The target is the periplasmic chaperone Skp from Bacteroidota.

Target sequence: MKFFKFTFVALMLLVATATASAQKFGYVNSAELLSELPATKAAESNLEGLQKQLQKKGQSLVESFQTDYQTLQTAAQQGTLSPKQQQEEAAKLQKREEEISSFEQQMMSDLQKKRQELLTPIYDSINNAIKEVAEENGFQFIFDEQVLLYGQDSQDVTSLVRAKLEI

Starting minibinder: MDYSDELNKLFVEYLKARFSGGDFSEAKRKIKRKIKKLYTEYIDSGGDDSDAINFAIAFKIVA

Predicted starting complex, target first:
Amino acid sequence: MKFFKFTFVALMLLVATATASAQKFGYVNSAELLSELPATKAAESNLEGLQKQLQKKGQSLVESFQTDYQTLQTAAQQGTLSPKQQQEEAAKLQKREEEISSFEQQMMSDLQKKRQELLTPIYDSINNAIKEVAEENGFQFIFDEQVLLYGQDSQDVTSLVRAKLEI
Amino acid sequence: MDYSDELNKLFVEYLKARFSGGDFSEAKRKIKRKIKKLYTEYIDSGGDDSDAINFAIAFKIVA
Repeated sequence: MKFFKFTFVALMLLVATATASAQKFGYVNSAELLSELPATKAAESNLEGLQKQLQKKGQSLVESFQTDYQTLQTAAQQGTLSPKQQQEEAAKLQKREEEISSFEQQMMSDLQKKRQELLTPIYDSINNAIKEVAEENGFQFIFDEQVLLYGQDSQDVTSLVRAKLEI
Repeated sequence: MDYSDELNKLFVEYLKARFSGGDFSEAKRKIKRKIKKLYTEYIDSGGDDSDAINFAIAFKIVA
């Protein structure tokens, strides 16, 4: 009976050590990989171009409004408009102010949507490379470095993921 | 005080601030409040010149 108890405890310890050694953790600097990809540079260039186009359109709308507002103020002060004409011209400027406001909101939305469209496939490429590294090397978890206060250098898989991305 | 010039300055600031990524609703509330404040000063100063028309136009635009 004592030999069975010793053998059973020894087997339980062996099983416990085997299950403990099955867990493997890594971490990756995904922001570094993102910044190194040529597709990220192309995406940022496209977003900058779109932003400049939209800003130019917005500036033109503001300049046109300013010109017409000053013209209306001058005509009103000179008494060259009837009260009805003044109200009609002011209503046109109100509508244009509303259009400028809508354009600004649409510009912000368009830039955010375009950024997501361009970056999503890049994130997917990085995530797929991380998955391949995990499967090939037996990692159960690979954390983003941004969420870690500390990680041993031997658990950094950034170079392995970089190789998968061919950068 | 040149109220026409002051109203022009308020609209320039308002429209420029919009493209700086500000809150649209807050920017519109702010210009309405500033126009109301300027109008109160105009009324308190006597309020019987051509600037009444300029205030009517400004209020219509931001309505």

All structures and outcomes here are computed predictions, not measurements.

Design 1, N8L+K16R, is predicted to bind more weakly than the start, which remains the running best. In binder helix 1, Asn8 rests against target Gln70 and hydrogen-bonds to Gln73, while binder Lys16 has no lasting contact. Leucine cannot form that bond, but the mutant's placement is too uncertain to confirm this as the cause.

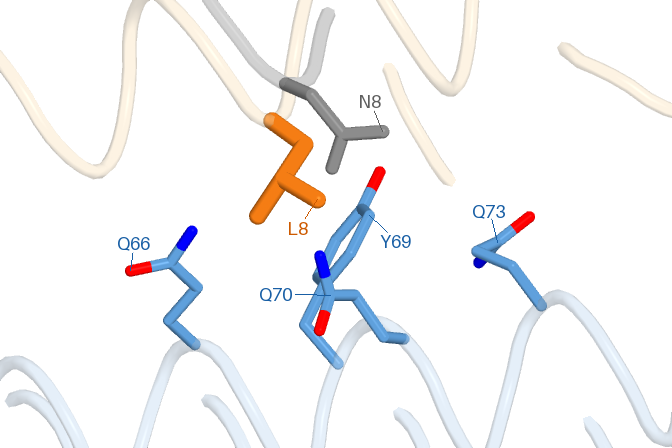
N8L beside target Gln70 and Gln73, with the old side chain gray, the new one orange and target residues blue. Each close-up shows one of several predicted models, with close polar atoms joined by dashes; only those that persist from model to model count as bonds in the text.

In design 2, S4T+I61S, computed binding goes down sharply. Binder Ser4 has a backbone hydrogen bond with target Gln73, and Ile61, in binder helix 3, lies against target Tyr69 and Leu93. No reliable complex emerges; a small, polar serine may leave that hydrophobic patch uncovered.

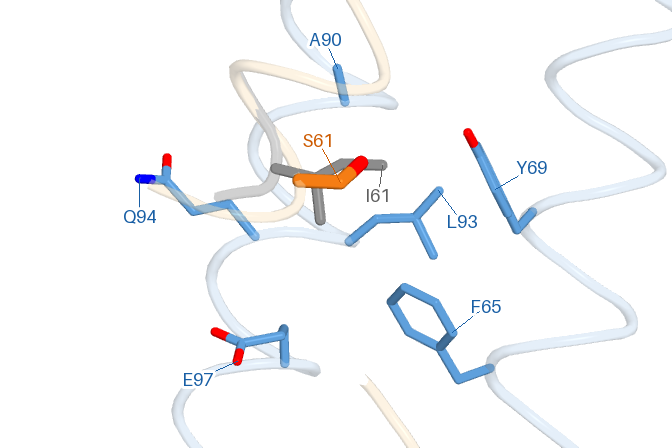
I61S laid onto the earlier pose, near target Tyr69 and Leu93.

Design 3, L15Y+G22R, is expected to hurt binding. Binder Leu15 nestles among target Val62, Phe65 and Ile100, whereas the binder's loop residue Gly22 has no regular partner. Tyrosine may be too bulky there, although the mutant cannot be placed with confidence.

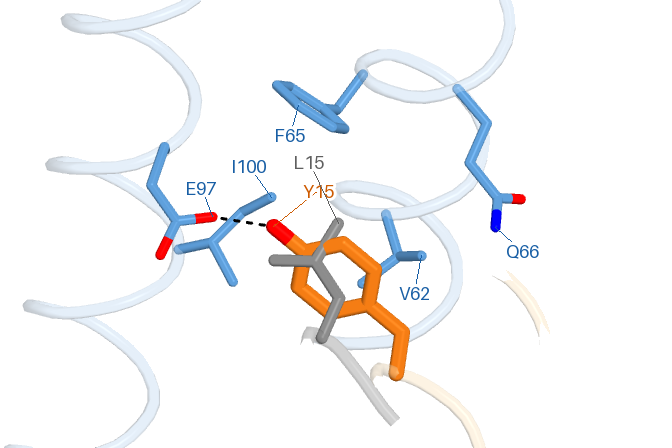
L15Y with target Val62, Phe65 and Ile100.

With design 4, N8P+F19L, the modelled interaction gets much weaker. Binder Phe19 spans target Gly58, Val62, Ile100, Phe103 and Glu104. Leucine offers less surface, and proline is likely to distort helix 1, so either could explain why the binder finds no clear position.

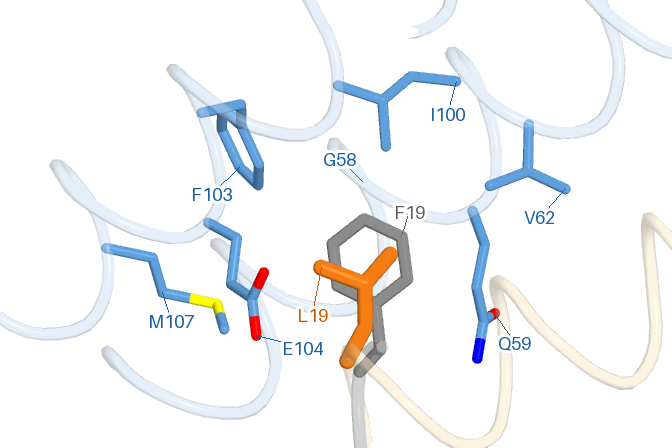
F19L with target Val62, Ile100 and Phe103.

Design 5, A58F+I61L, is computed to be strongly unfavorable. Binder Ala58 only grazes target Tyr69, which binder Ile61 also contacts. Adding a ring while reshaping its neighbor could crowd this spot, but there is no dependable structure to check.

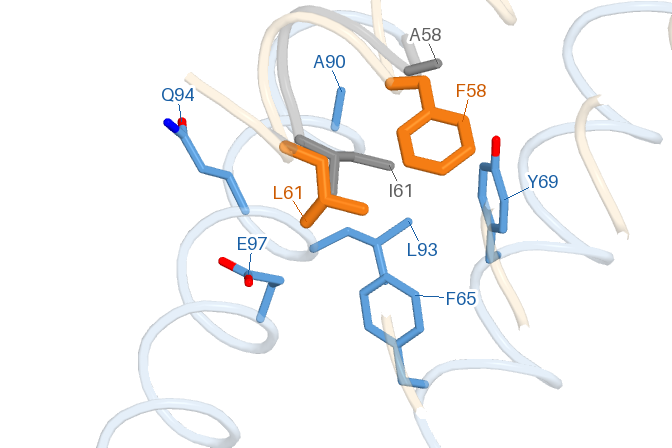
A58F+I61L laid onto the earlier pose, near target Phe65, Tyr69 and Leu93.

Computed binding also falls steeply for design 6, L15W+F19Q+K60P. Two hydrophobic contacts on helix 1 change at once, one growing and one turning polar. Helix-breaking proline also replaces binder Lys60, which meets target Ala90 and Ala91 and has a backbone hydrogen bond with Gln94. The resulting arrangement is uncertain, and the effects cannot be separated.

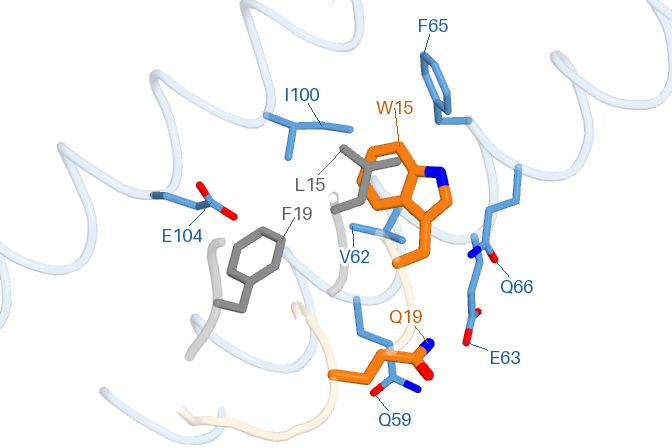
L15W+F19Q with target Val62, Phe65, Ile100 and Glu104.

Design 7, S4N+N8V, is predicted to bind far more weakly. It alters both binder residues that hydrogen-bond to target Gln73, and valine is also a poor helix former. The start of helix 1 may lose its hold, as no convincing docking remains.

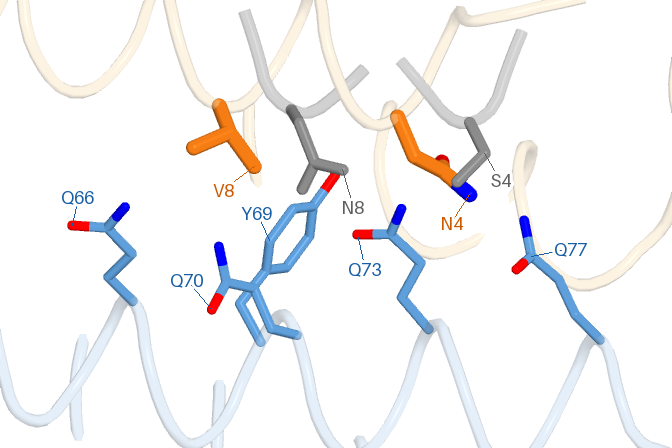
S4N+N8V with target Tyr69, Gln70 and Gln73.

For design 8, N8I+V12H+K28R, the modelled interaction is much weaker. Besides removing the binder's Asn8 amide, it changes Val12, which touches target Gln66, and helix 2's Lys28, which forms a salt bridge with target Glu97. Arginine keeps the charge, making the other mutations likelier causes, though the new contacts are unresolved.

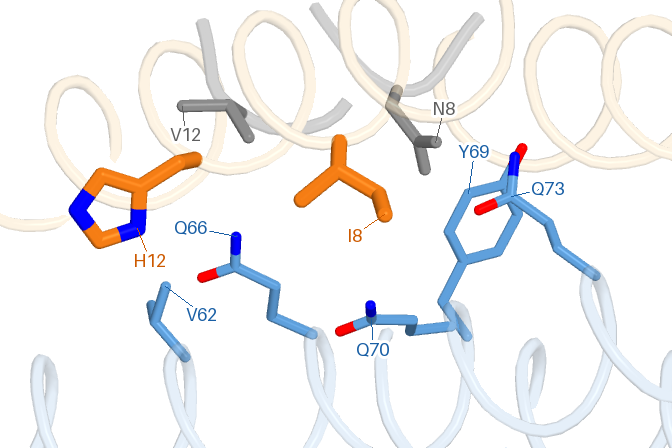
N8I+V12H with target Gln66, Gln70 and Gln73.

Design 9, L7I+R18E+F19L, is expected to hurt considerably. Binder Arg18 forms salt bridges with target Glu97 and Glu104 and a hydrogen bond with Ser101, so glutamate would probably be repelled. The binder also loses its Phe19 ring and changes the peripheral Leu7, and without a trustworthy complex, charge alone cannot be blamed.

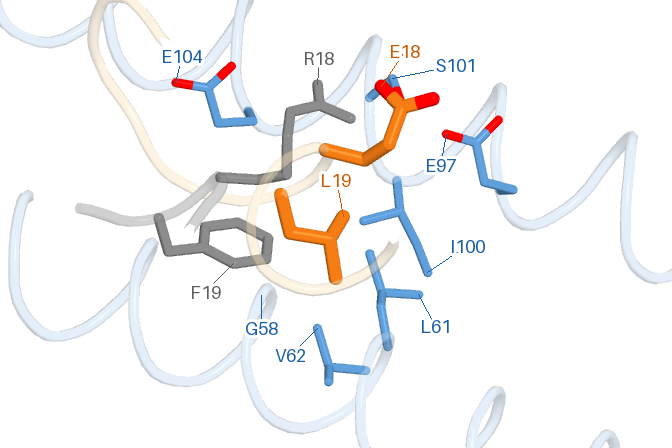
R18E+F19L laid onto the earlier pose, near target Glu97, Ile100 and Glu104.

In design 10, L7F+G22E+A63V, computed binding drops a long way. Binder Leu7 just brushes target Tyr69 and Gln73, and the binder's terminal Ala63 has a backbone hydrogen bond with target Gln94. The mutant has no settled position, and these sparse contacts do not explain the loss.

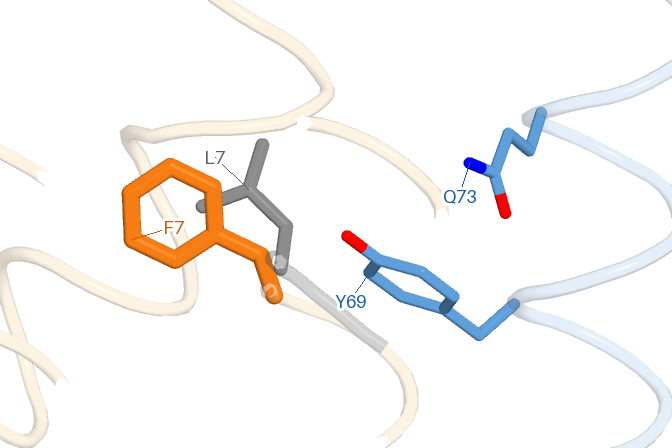
L7F with target Tyr69 and Gln73.

Design 11, N54F+K60H, is predicted to bind more tightly and replaces the start as the running best. In binder helix 3, Asn54 hardly reached target Gln73 and Gln77, but phenylalanine settles against Tyr69, Leu72, Gln73 and Ala76. Binder His60 leans on target Gln94, giving up the lysine's contacts with Ala90 and Ala91. The binder shifts: its Ser4 backbone hydrogen bond moves to target Tyr69, its Asp5 bonds to target Gln73, and its Tyr14 loses a hydrogen bond to target Glu97. Burying the new ring on a largely nonpolar patch plausibly drives the gain, though neither mutation is tested alone.

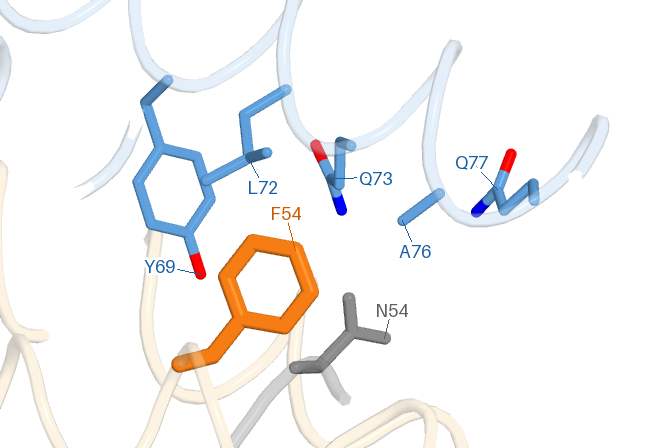
N54F with target Tyr69, Leu72, Gln73 and Ala76.

Design 12 adds R18E+F54W to this running best and is computed to be highly unfavorable. Binder position 18 again offers an acid to target Glu97 and Glu104, and tryptophan may overfill the site that holds binder Phe54. Both are inferences, since the complex is poorly defined.

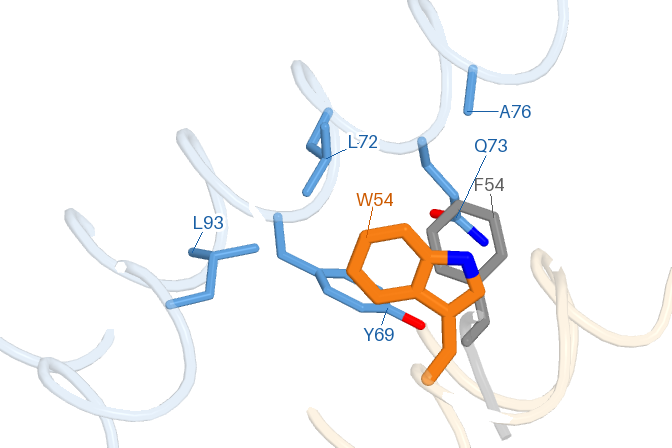
F54W with target Tyr69, Leu72 and Ala76.

The modelled interaction gets far weaker in design 13, N8V+F54Y. In the running best, binder Asn8 and Phe54 both touch target Tyr69. Valine may strain helix 1, or the added hydroxyl may sit poorly near target Leu72 and Ala76; no reliable structure distinguishes these explanations.

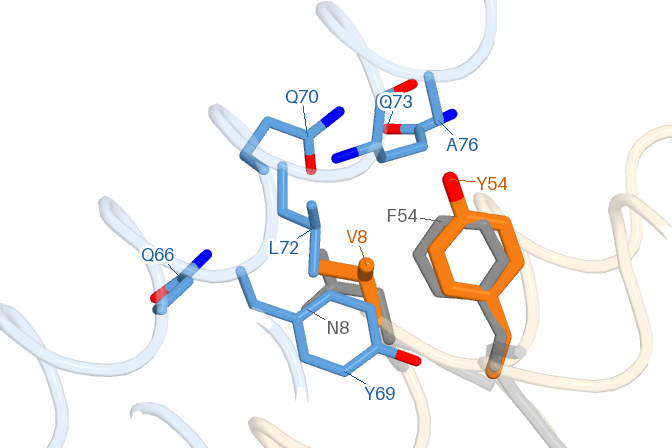
N8V+F54Y with target Tyr69, Leu72 and Gln73.

With design 14, Y14R+L15D, computed binding goes up, and both mutations join the running best. Binder Tyr14 had only a glancing contact left with target Glu97, whereas arginine forms a salt bridge with it. Binder Asp15 keeps leucine's contact with target Val62 but loses Phe65 and Ile100. Elsewhere, binder Arg18 reaches target Ile100, binder His60 hydrogen-bonds to target Glu98, and binder Val12 leaves target Gln66. The new charge pair may outweigh the lost hydrophobic contact; nothing shows that aspartate itself helps.

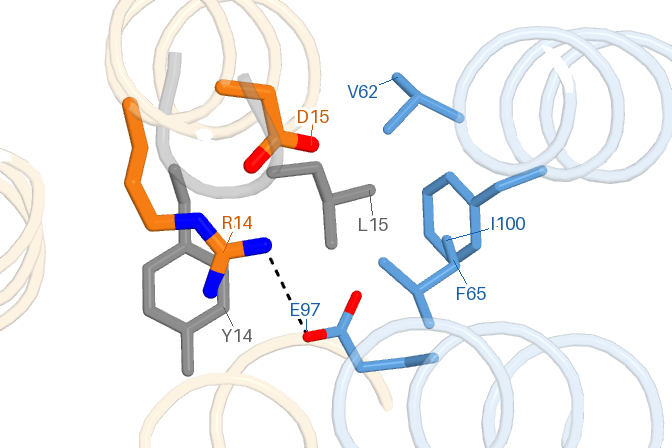
Y14R+L15D with target Val62, Phe65, Glu97 and Ile100.

Design 15, S4N+F19I, is predicted to bind much more weakly. Binder Ser4 now hydrogen-bonds with target Tyr69 and Gln73, and binder Phe19 has extended its reach to target Gln55 and Met107. The shorter, branched isoleucine probably cannot cover that broad site, but the docking is uncertain and S4N may contribute.

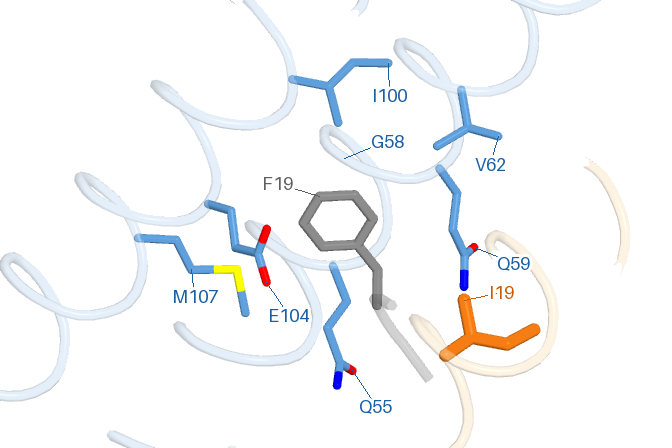
F19I laid onto the earlier pose, near target Val62, Ile100 and Met107.

Design 16, G21Y+F54S, is expected to hurt a great deal. Binder Ser54 touches target Gln73 and has a backbone hydrogen bond with Tyr69, but the ring's contacts with Leu72 and Ala76 are gone. The binder shifts and rearranges its helix 1 hydrogen bonds. Its Gly21 only skimmed target Gln55, and tyrosine there finds no stable partner, so losing the Phe54 ring is the likelier cause.

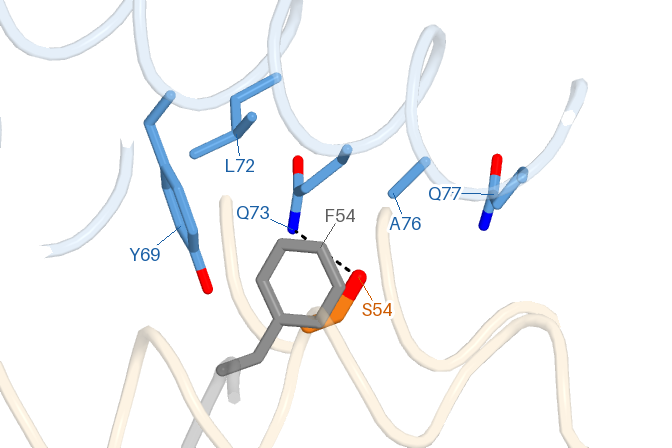
F54S with target Tyr69, Leu72, Gln73 and Ala76.

In design 17, N8L+K16R+Y42W, the modelled interaction gets stronger, and all three mutations are kept. Binder Asn8 had hydrogen-bonded to target Gln66 and touched Tyr69; leucine instead fits against Gln66, Tyr69 and Gln70. Binder Val12 regains target Gln66, and binder Asp15 reaches target Ile100 while coming near the like-charged Glu97. Binder positions 16 and 42 have no persistent target contact before or after. Leucine's broader contact may help, yet N8L+K16R was unfavorable in design 1, so the gain seems to depend on the intervening mutations or on Y42W.

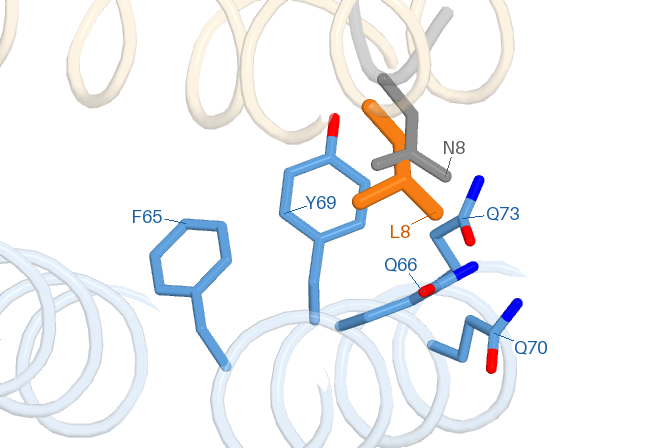
N8L with target Gln66, Tyr69 and Gln70.

Design 17 is the best overall and is predicted to bind far more tightly than the start, with a confidently modelled interface. It carries N8L+Y14R+L15D+K16R+Y42W+N54F+K60H.

Final minibinder: MDYSDELLKLFVERDRARFSGGDFSEAKRKIKRKIKKLYTEWIDSGGDDSDAIFFAIAFHIVA

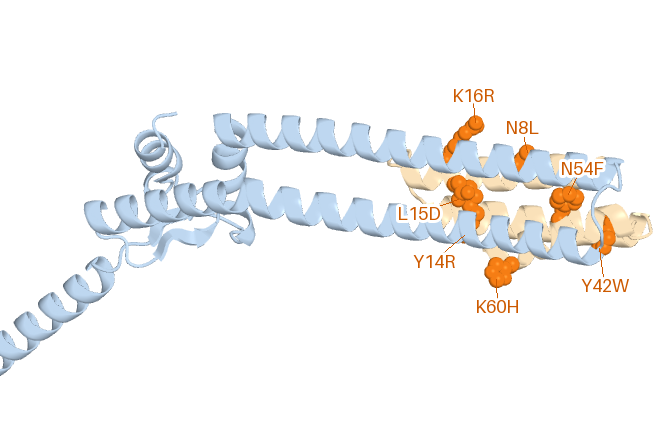
The final complex, with the target pale blue, the binder pale orange and side chains that differ from the start as orange spheres.

The predictions favor a binder with phenylalanine at two sites: position 19, against target Val62, Ile100, Phe103 and Met107, and position 54, against target Tyr69, Leu72 and Ala76. Binder Leu8, Phe11 and Ile61 add nonpolar cover around target Phe65 and Tyr69. Positive charge suits the acidic patch, where binder Arg14 pairs with target Glu97 and binder Arg18 with both Glu97 and Glu104. Small polar residues at binder positions 4 and 5 supply hydrogen bonds to target Gln73.

The predictions disfavor an acid at binder position 18, replacing Phe19, Phe54, Ser4 or Ile61, large aromatics at 15, beta-branched residues at 8, and proline within the helices. Every design combines mutations, so these preferences are inferred from patterns and contacts rather than isolated effects.